Q: The target is a toxin from Brevundimonas, with this sequence: MSGYRLSKEASEDLVAIYIQGHDQFGPRQADRYQDELDALFRRLAASPGMARLRLEYDPPIRVFAFKAHVIVYDQEHDGVLIQRVRHGHEDWQGATGDERSEP

The starting binder is a nanobody, numbered sequentially along its chain: EVQLVESGGGLVQPGGSLTLSCAASGFTFSESTYAWYRQAPGKKRELVAAITPSGHAGYMDSVKGRFTISRDNAKNSVYLQMNSLRAEDTAVYYCARLRMSLLRADSWGQGTLVTVSS

Backbone model:
Amino acid sequence: MSGYRLSKEASEDLVAIYIQGHDQFGPRQADRYQDELDALFRRLAASPGMARLRLEYDPPIRVFAFKAHVIVYDQEHDGVLIQRVRHGHEDWQGATGDERSEP
Amino acid sequence: EVQLVESGGGLVQPGGSLTLSCAASGFTFSESTYAWYRQAPGKKRELVAAITPSGHAGYMDSVKGRFTISRDNAKNSVYLQMNSLRAEDTAVYYCARLRMSLLRADSWGQGTLVTVSS
């Protein structure tokens, strides 16, 4: 069974998400959301092609939307590497020109 | 088996400072995220701060600017520096290891009491 790894940045993203969840919704909801993200990451590892490869990025990445967040990940030989877990709204607000549009 | 031992709690006046320590043993310390939680009388246990293996720290709004979480991988230790303490910071403080994949506490210490009182 394939597994997932977290980048340094994804680990930081997950801590921020956990803290925000505690602050806004309390510990049970924050824990539940982490369980849902873990389950999602395991599903992505088992089927990396669930999201198409986005060649418009350099290097290419895969992007999967889940509730309020966007999962940026790469396929590895035996699973996936979770690169980022970004809030969809904040990601768009702070990412002017973040995506490279290639002709 | 991971063991976590907190120390450094005590009685302190409002505006005072205190440093909590958490000694970890058992598992690979340097690969885990650690957190401090607290539980005040009559309240639910709440997150205070967390620190990643790389040393990136996050804080609940109630403690930002007053508390600093840190780690020393050579000593397998996590610290919580608490400054500008207030009465509402009175609680039993717990150190916890968070599972990286779930960011959920899977190991807890026994707690150390912090009392902020005149």
């Amino acid at each position: 069974m394939s597994g997932y790894r977290l980048s340094k940045e994804a680990s930081e993203d997950l801590v921020a998400i956990y803290i925000q969840g505690h602050d806004q919704f309390g510990p049970r909801q924050a824990d539940r959301y982490q369980d849902e993200l873990d389950a999602l990451f395991r599903r992505l590892a088992a089927s990396p092609g669930m999201a198409r490869l986005r060649l418009e990025y350099d290097p290419p990445i895969r992007v999967f939307a889940f509730k309020a967040h966007v999962i940026v990940y790469d396929q590895e030989h035996d699973g996936v590497l979770i690169q980022r877990v970004r809030h969809g709204h904040e990601d768009w607000q702070g990412a002017t020109g973040d995506e490279r549009s290639e002709p | 088996e991971v063991q976590l031992v907190e120390s450094g709690g005590g009685l302190v006046q409002p505006g005072g400072s205190l440093t909590l320590s958490c000694a970890a043993s058992g598992f690979t310390f340097s690969e885990s995220t650690y957190a401090w939680y607290r539980q005040a009388p009559g309240k639910k246990r709440e997150l205070v701060a967390a620190i990643t293996p790389s040393g990136h720290a996050g804080y609940m709004d109630s403690v930002k600017g007053r508390f600093t979480i840190s780690r020393d991988n050579a000593k397998n230790s996590v610290y919580l520096q608490m400054n500008s303490l207030r009465a509402e910071d009175t609680a039993v403080y717990y150190c916890a290891r968070l599972r990286m994949s779930l960011l959920r506490a899977d190991s807890w210490g026994q707690g150390t009491l912090v009392t902020v009182s005149s």

Where does it sit on the target?

A: On a mostly helical surface, where the target's Leu14, Val15, Tyr18 and Ile19 form a hydrophobic patch. Around it lie the acidic Glu12, Asp23, Asp31, Asp35 and Asp38, along with Lys8, His22 and the strand residues Tyr4 and Leu6. Every structure and binding outcome here is computed rather than measured.

Q: Taking the start as our working design, binder Tyr34 in CDR1 has no steady target contact. Should Tyr34 to Met bind worse?

A: No, it is predicted to bind about the same. Methionine makes no lasting contact either, which probably explains why. Tyr34 stays.

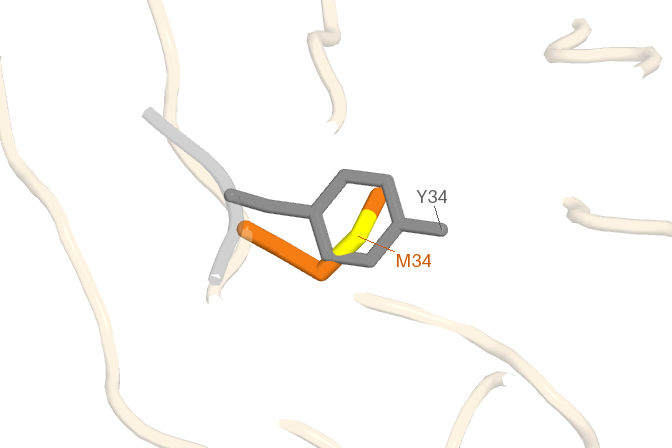
Binder Tyr34 to Met, with the old side chain gray and the new one orange; target residues, blue in close-ups, are too distant to appear. Only one of the repeated predictions is pictured each time, with dashes for its possible hydrogen bonds; the text counts only contacts that most of the models share.

Q: Binder Thr52 in CDR2 rests against target Glu12 and Val15. Does Thr52 to Lys make the binder less sticky?

A: Yes, far less sticky in the prediction, with no reliable binding pose. Lysine could pair with a glutamate, but is probably too long for this spot.

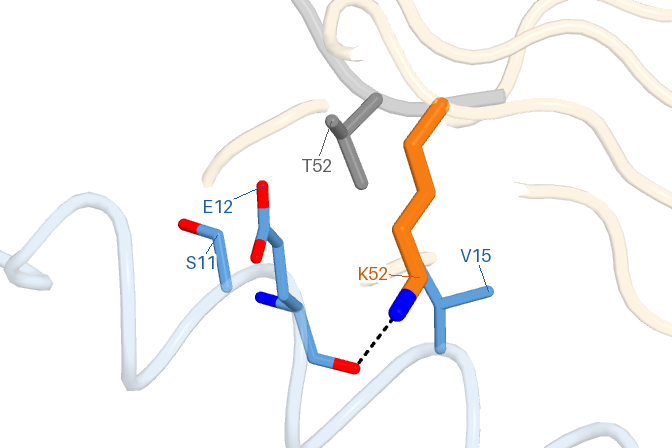
Binder Thr52 to Lys, with target Ser11, Glu12 and Val15.

Q: Binder Arg104 in CDR3 forms salt bridges with target Asp31 and Asp35. Does Arg104 to Glu give the target a stronger partner?

A: No, a weaker one is predicted, and its placement is uncertain. Losing the positive charge that pairs with those aspartates is the likely cause.

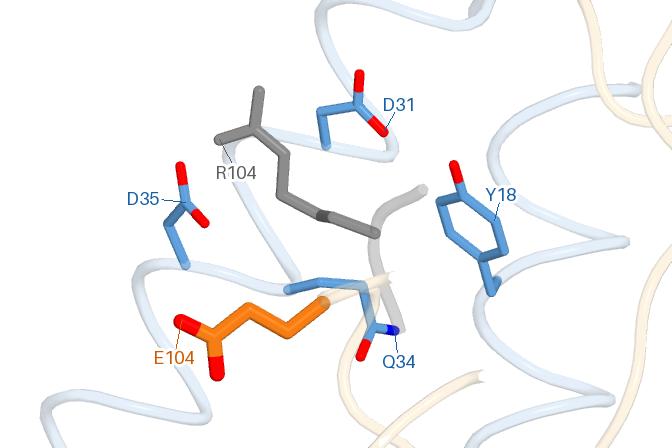
Binder Arg104 to Glu, with target Tyr18, Asp31, Gln34 and Asp35.

Q: Binder Ser54 in CDR2 lies against target Lys8. Should Ser54 to Thr bind worse than the working design?

A: No, predicted binding is about equal, so serine stays. Threonine only grazes Lys8. Binder Thr52 trades target Glu12 and Val15 for Ser11, and binder Ser101 gains a hydrogen bond to target Tyr4. These shifts may cancel out.

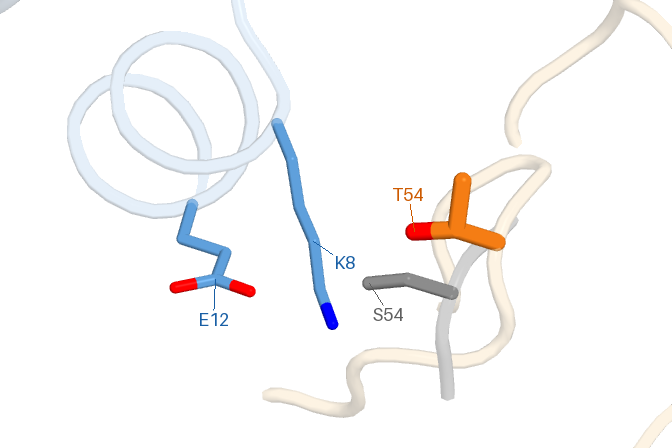
Binder Ser54 to Thr, with target Lys8 and Glu12.

Q: Binder His56 in CDR2 touches target Glu12. Is the His56 to Glu mutant less sticky?

A: Yes, it is computed to be much less sticky. No dependable pose emerges, plausibly because the new carboxylate and Glu12 repel each other.

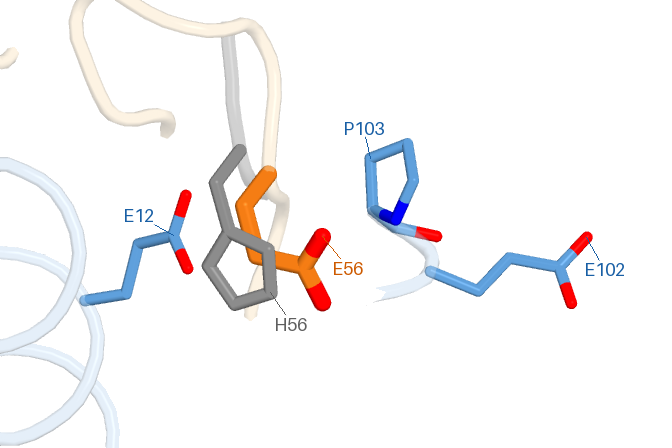
Binder His56 to Glu, with the target's Glu12, Glu102 and Pro103.

Q: Back at binder Ser54, beside target Lys8, does Ser54 to Leu make a stronger partner?

A: No, the prediction is a weaker one, without a well-defined pose. A larger, oily side chain probably fits poorly among these charged neighbours.

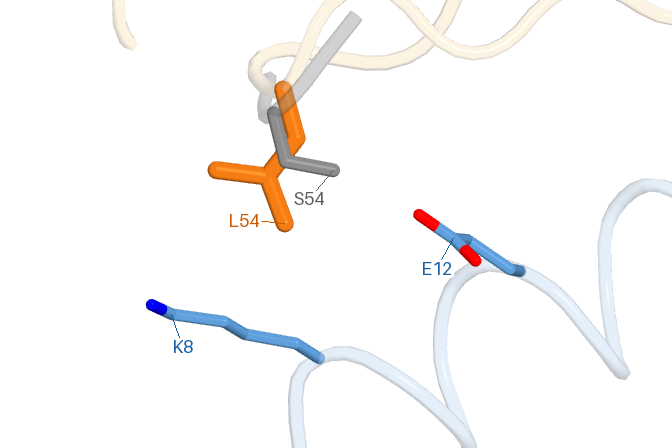
Binder Ser54 to Leu, with target Lys8 and Glu12.

Q: Binder Leu98 in CDR3 only brushes target Tyr18. Should Leu98 to Val bind worse?

A: Yes, it is expected to bind worse, and it cannot be placed confidently. So faint a contact does not explain the loss, though leucine may help support its own loop.

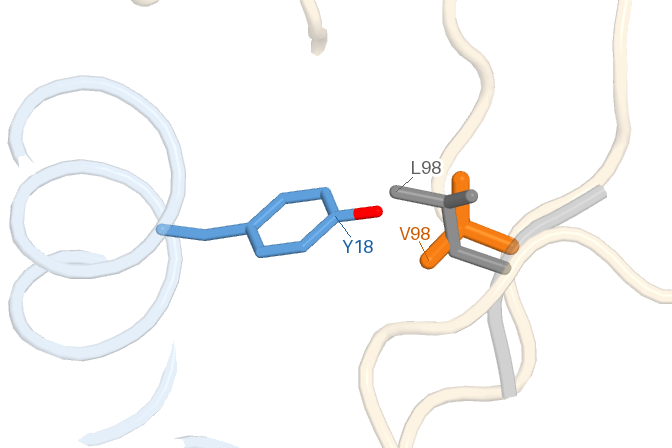
Binder Leu98 to Val, with target Tyr18.

Q: With Ser54 to Pro, at that contact with target Lys8, does the binder become less sticky?

A: Yes, far less sticky as modelled, with no settled pose. Proline removes the hydroxyl and backbone NH and restricts the backbone, so it may distort CDR2.

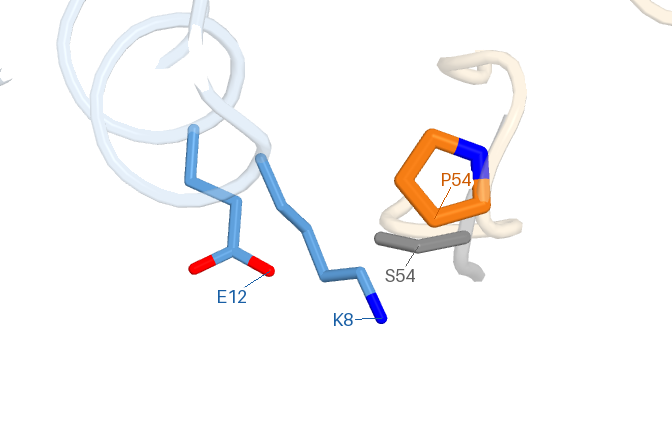
Binder Ser54 to Pro, with target Lys8 and Glu12.

Q: Binder Gly58 in CDR2 hardly reaches target Ile19. Does Gly58 to Ser give the target a stronger partner?

A: Yes, a stronger one is predicted, and this mutant becomes the working design. Serine settles against Ile19, probably filling a small gap. Elsewhere, binder Ser101 swaps its backbone hydrogen bond to target Tyr4 for another hydrogen bond to that residue, and binder Leu103 loses touch with target Gln34.

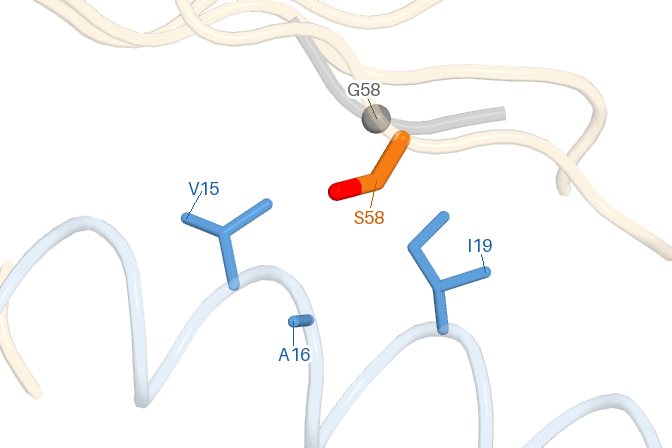
Binder Gly58 to Ser, with target Val15, Ala16 and Ile19.

Q: Is the binder less sticky with Thr52 to Tyr, where threonine meets target Glu12 and Val15?

A: Yes, predicted stickiness falls sharply, and the pose is unresolved. Together with lysine, this suggests there is room only for a compact side chain.

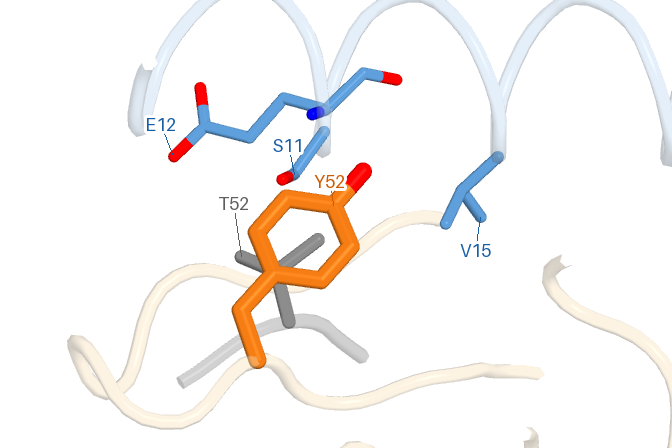
Binder Thr52 to Tyr, with target Ser11, Glu12 and Val15.

Q: Binder Arg104 still pairs with target Asp31 and Asp35. Does Arg104 to Gln make a stronger partner?

A: No, a far weaker one is computed, with no trustworthy pose. Glutamine can form hydrogen bonds but not salt bridges, so polarity alone seems insufficient here.

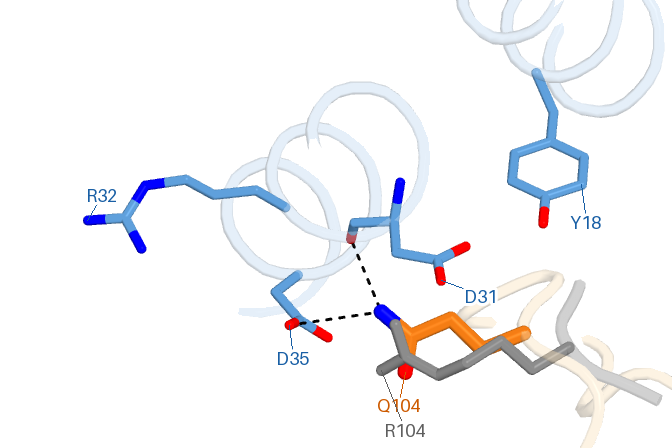
Binder Arg104 to Gln, with target Tyr18, Asp31, Arg32 and Asp35.

Q: Binder Ser58 now touches target Ile19. Should Ser58 to Tyr bind worse?

A: Yes, far worse in the prediction. Tyrosine spreads across target Val15, Ala16 and Ile19, binder Thr52 and His56 gain hydrogen bonds to target Glu12, and binder Leu103 regains target Gln34. Binder Ser54, however, leaves target Lys8. The contacts alone do not explain so large a drop; perhaps the ring forces CDR2 into a less favourable position.

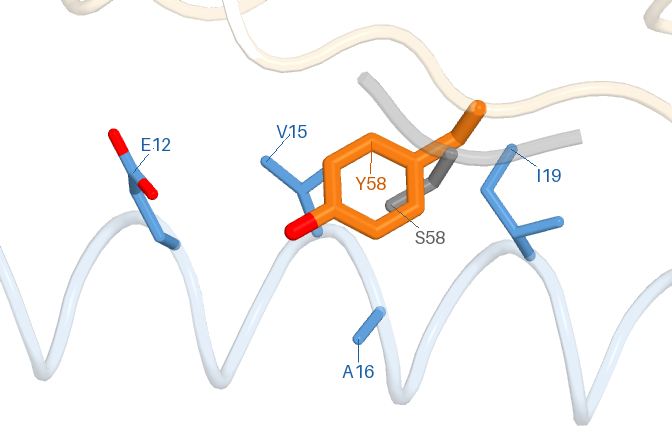
Binder Ser58 to Tyr, with target Glu12, Val15, Ala16 and Ile19.

Q: Binder Thr33 in CDR1 just skims target Val15. Does Thr33 to Val make the binder less sticky?

A: No, it is predicted to become stickier, and the mutation joins Ser58 in the working design. Valine nestles against Val15, probably because a methyl suits that hydrophobic neighbour better than threonine's hydroxyl. Binder Met100 also gains contact with target Ser11 and Leu14, while binder Ser101 loses its hydrogen bond and close packing with target Tyr4.

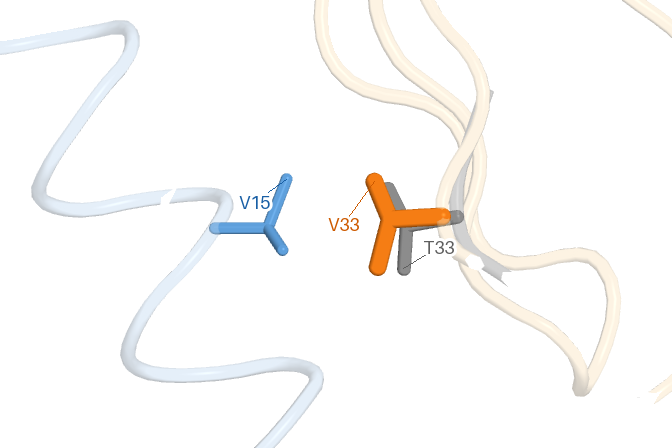
Binder Thr33 to Val, with target Val15.

Q: Binder His56 sits against target Glu12. Does His56 to Ala give the target a stronger partner?

A: No, an equivalent one is predicted, so histidine stays. Alanine still touches Glu12, suggesting that the ring adds little.

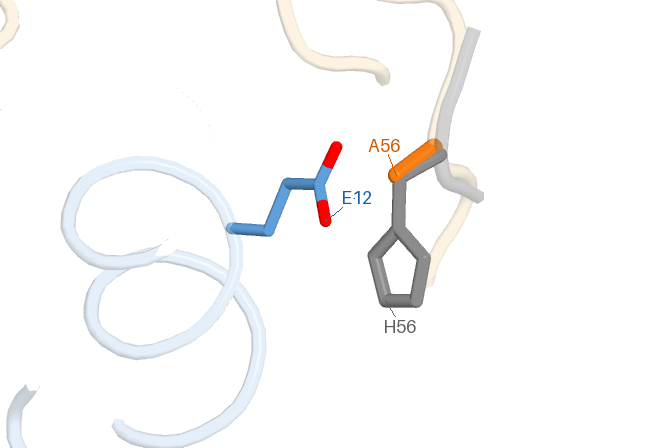
Binder His56 to Ala, with target Glu12.

Q: Binder Leu103 in CDR3 contacts target Leu14, Val15, Tyr18 and Gln34, with a backbone hydrogen bond to Tyr18. Should Leu103 to Gly bind worse?

A: Yes, much worse binding is expected, and no clear pose emerges. Glycine removes the side chain covering the hydrophobic patch and may also loosen the loop.

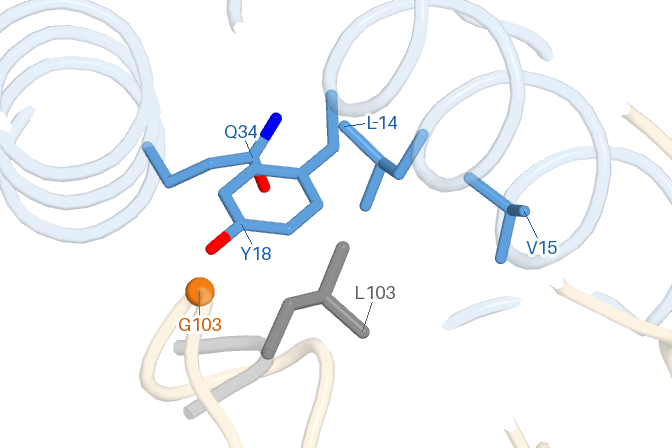
Binder Leu103 to Gly, with target Leu14, Val15, Tyr18 and Gln34.

Q: Binder Ser101 in CDR3 now makes only glancing contact with target Tyr4, Gln34 and Asp38. Is the Ser101 to Pro mutant less sticky?

A: No, it is modelled as stickier and becomes the working design. Proline presses against Tyr4 and Asp38, with a backbone hydrogen bond to Gln34. Its ring likely suits the aromatic tyrosine and may steady CDR3.

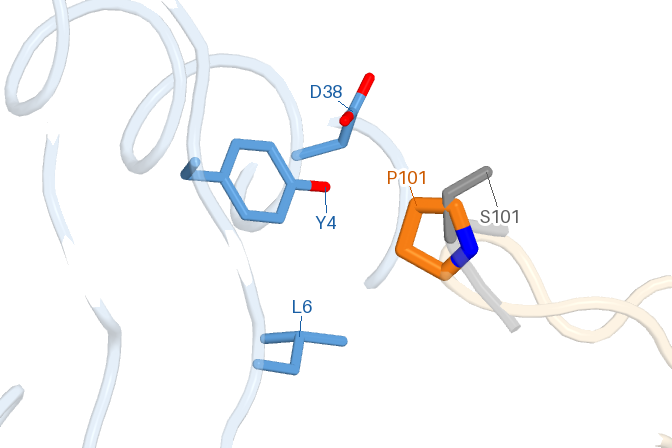
Binder Ser101 to Pro, with target Tyr4, Leu6 and Asp38.

Q: At binder Ser58, against target Ile19, does Ser58 to Phe make a stronger partner?

A: No, a weaker one is predicted. Phenylalanine covers target Val15, Ala16 and Ile19, and binder His56 gains a hydrogen bond to target Glu12. Yet binder Ser54 loses target Lys8, and binder Met100 loses target Leu6. As with tyrosine, a bulky ring seems to disturb the fit elsewhere.

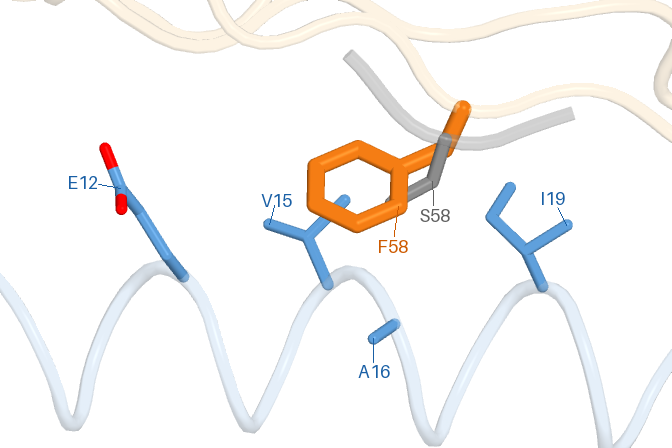
Binder Ser58 to Phe, with target Glu12, Val15, Ala16 and Ile19.

Q: With His56 to Ser, where histidine touches target Glu12, does the binder become less sticky?

A: No, it is predicted to be about equally sticky, and the working design is unchanged. Serine keeps the Glu12 contact, so size seems to matter less here than avoiding negative charge.

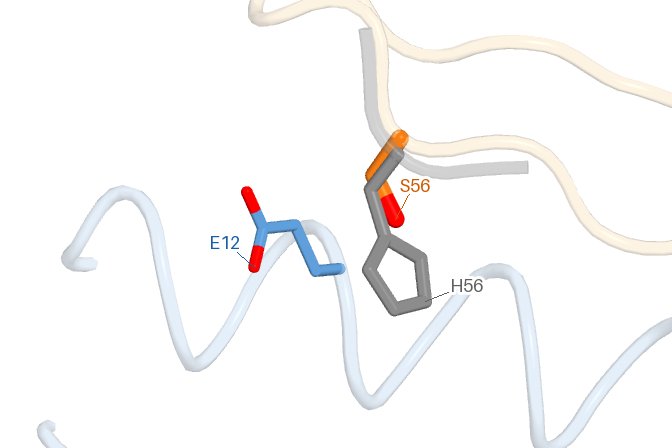
Binder His56 to Ser, with target Glu12.

Q: Which design ranks best overall?

A: The one combining Thr33 to Val, Gly58 to Ser and Ser101 to Pro. It is predicted to bind far better than the start, with a confidently modelled interface.

Its sequence is: EVQLVESGGGLVQPGGSLTLSCAASGFTFSESVYAWYRQAPGKKRELVAAITPSGHASYMDSVKGRFTISRDNAKNSVYLQMNSLRAEDTAVYYCARLRMPLLRADSWGQGTLVTVSS

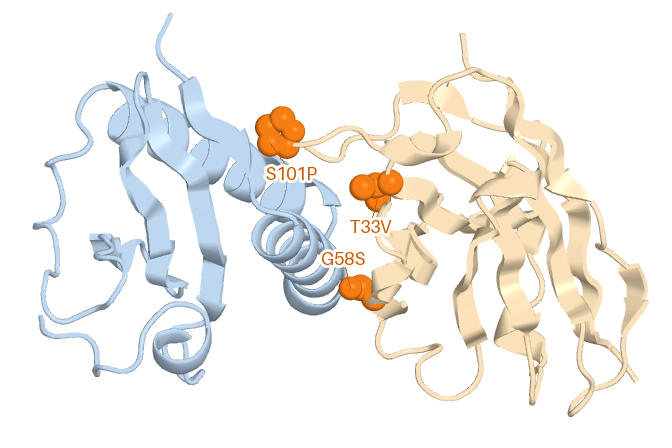
The whole final complex, with the target pale blue, the binder pale orange and the side chains that differ from the start as orange spheres.

Q: What does this target want from a binder?

A: The predictions favour close-fitting cover for its hydrophobic patch: binder Leu103 on target Val15 and Tyr18, a small hydrophobic Val33 on target Val15, and a modest Ser58 on target Ile19. Toward the edge, they favour the binder's positive Arg104 by target Asp31 and Asp35, and its rigid Pro101 by target Tyr4 and Asp38. Binder Leu47, Met60, Asp61, Met100 and Leu102 also line the interface, though no mutant tests them.

In the binder's CDR2, the predictions prefer compact threonine at 52 and serine or threonine at 54, while 56 accepts histidine, alanine or serine. They disfavour bulk at 52 or 58, leucine or proline at 54, an acid at 56, losing the positive charge at 104, and shortening Leu98 or Leu103. As the aromatic rings at 58 suggest, touching more of the target need not improve predicted binding.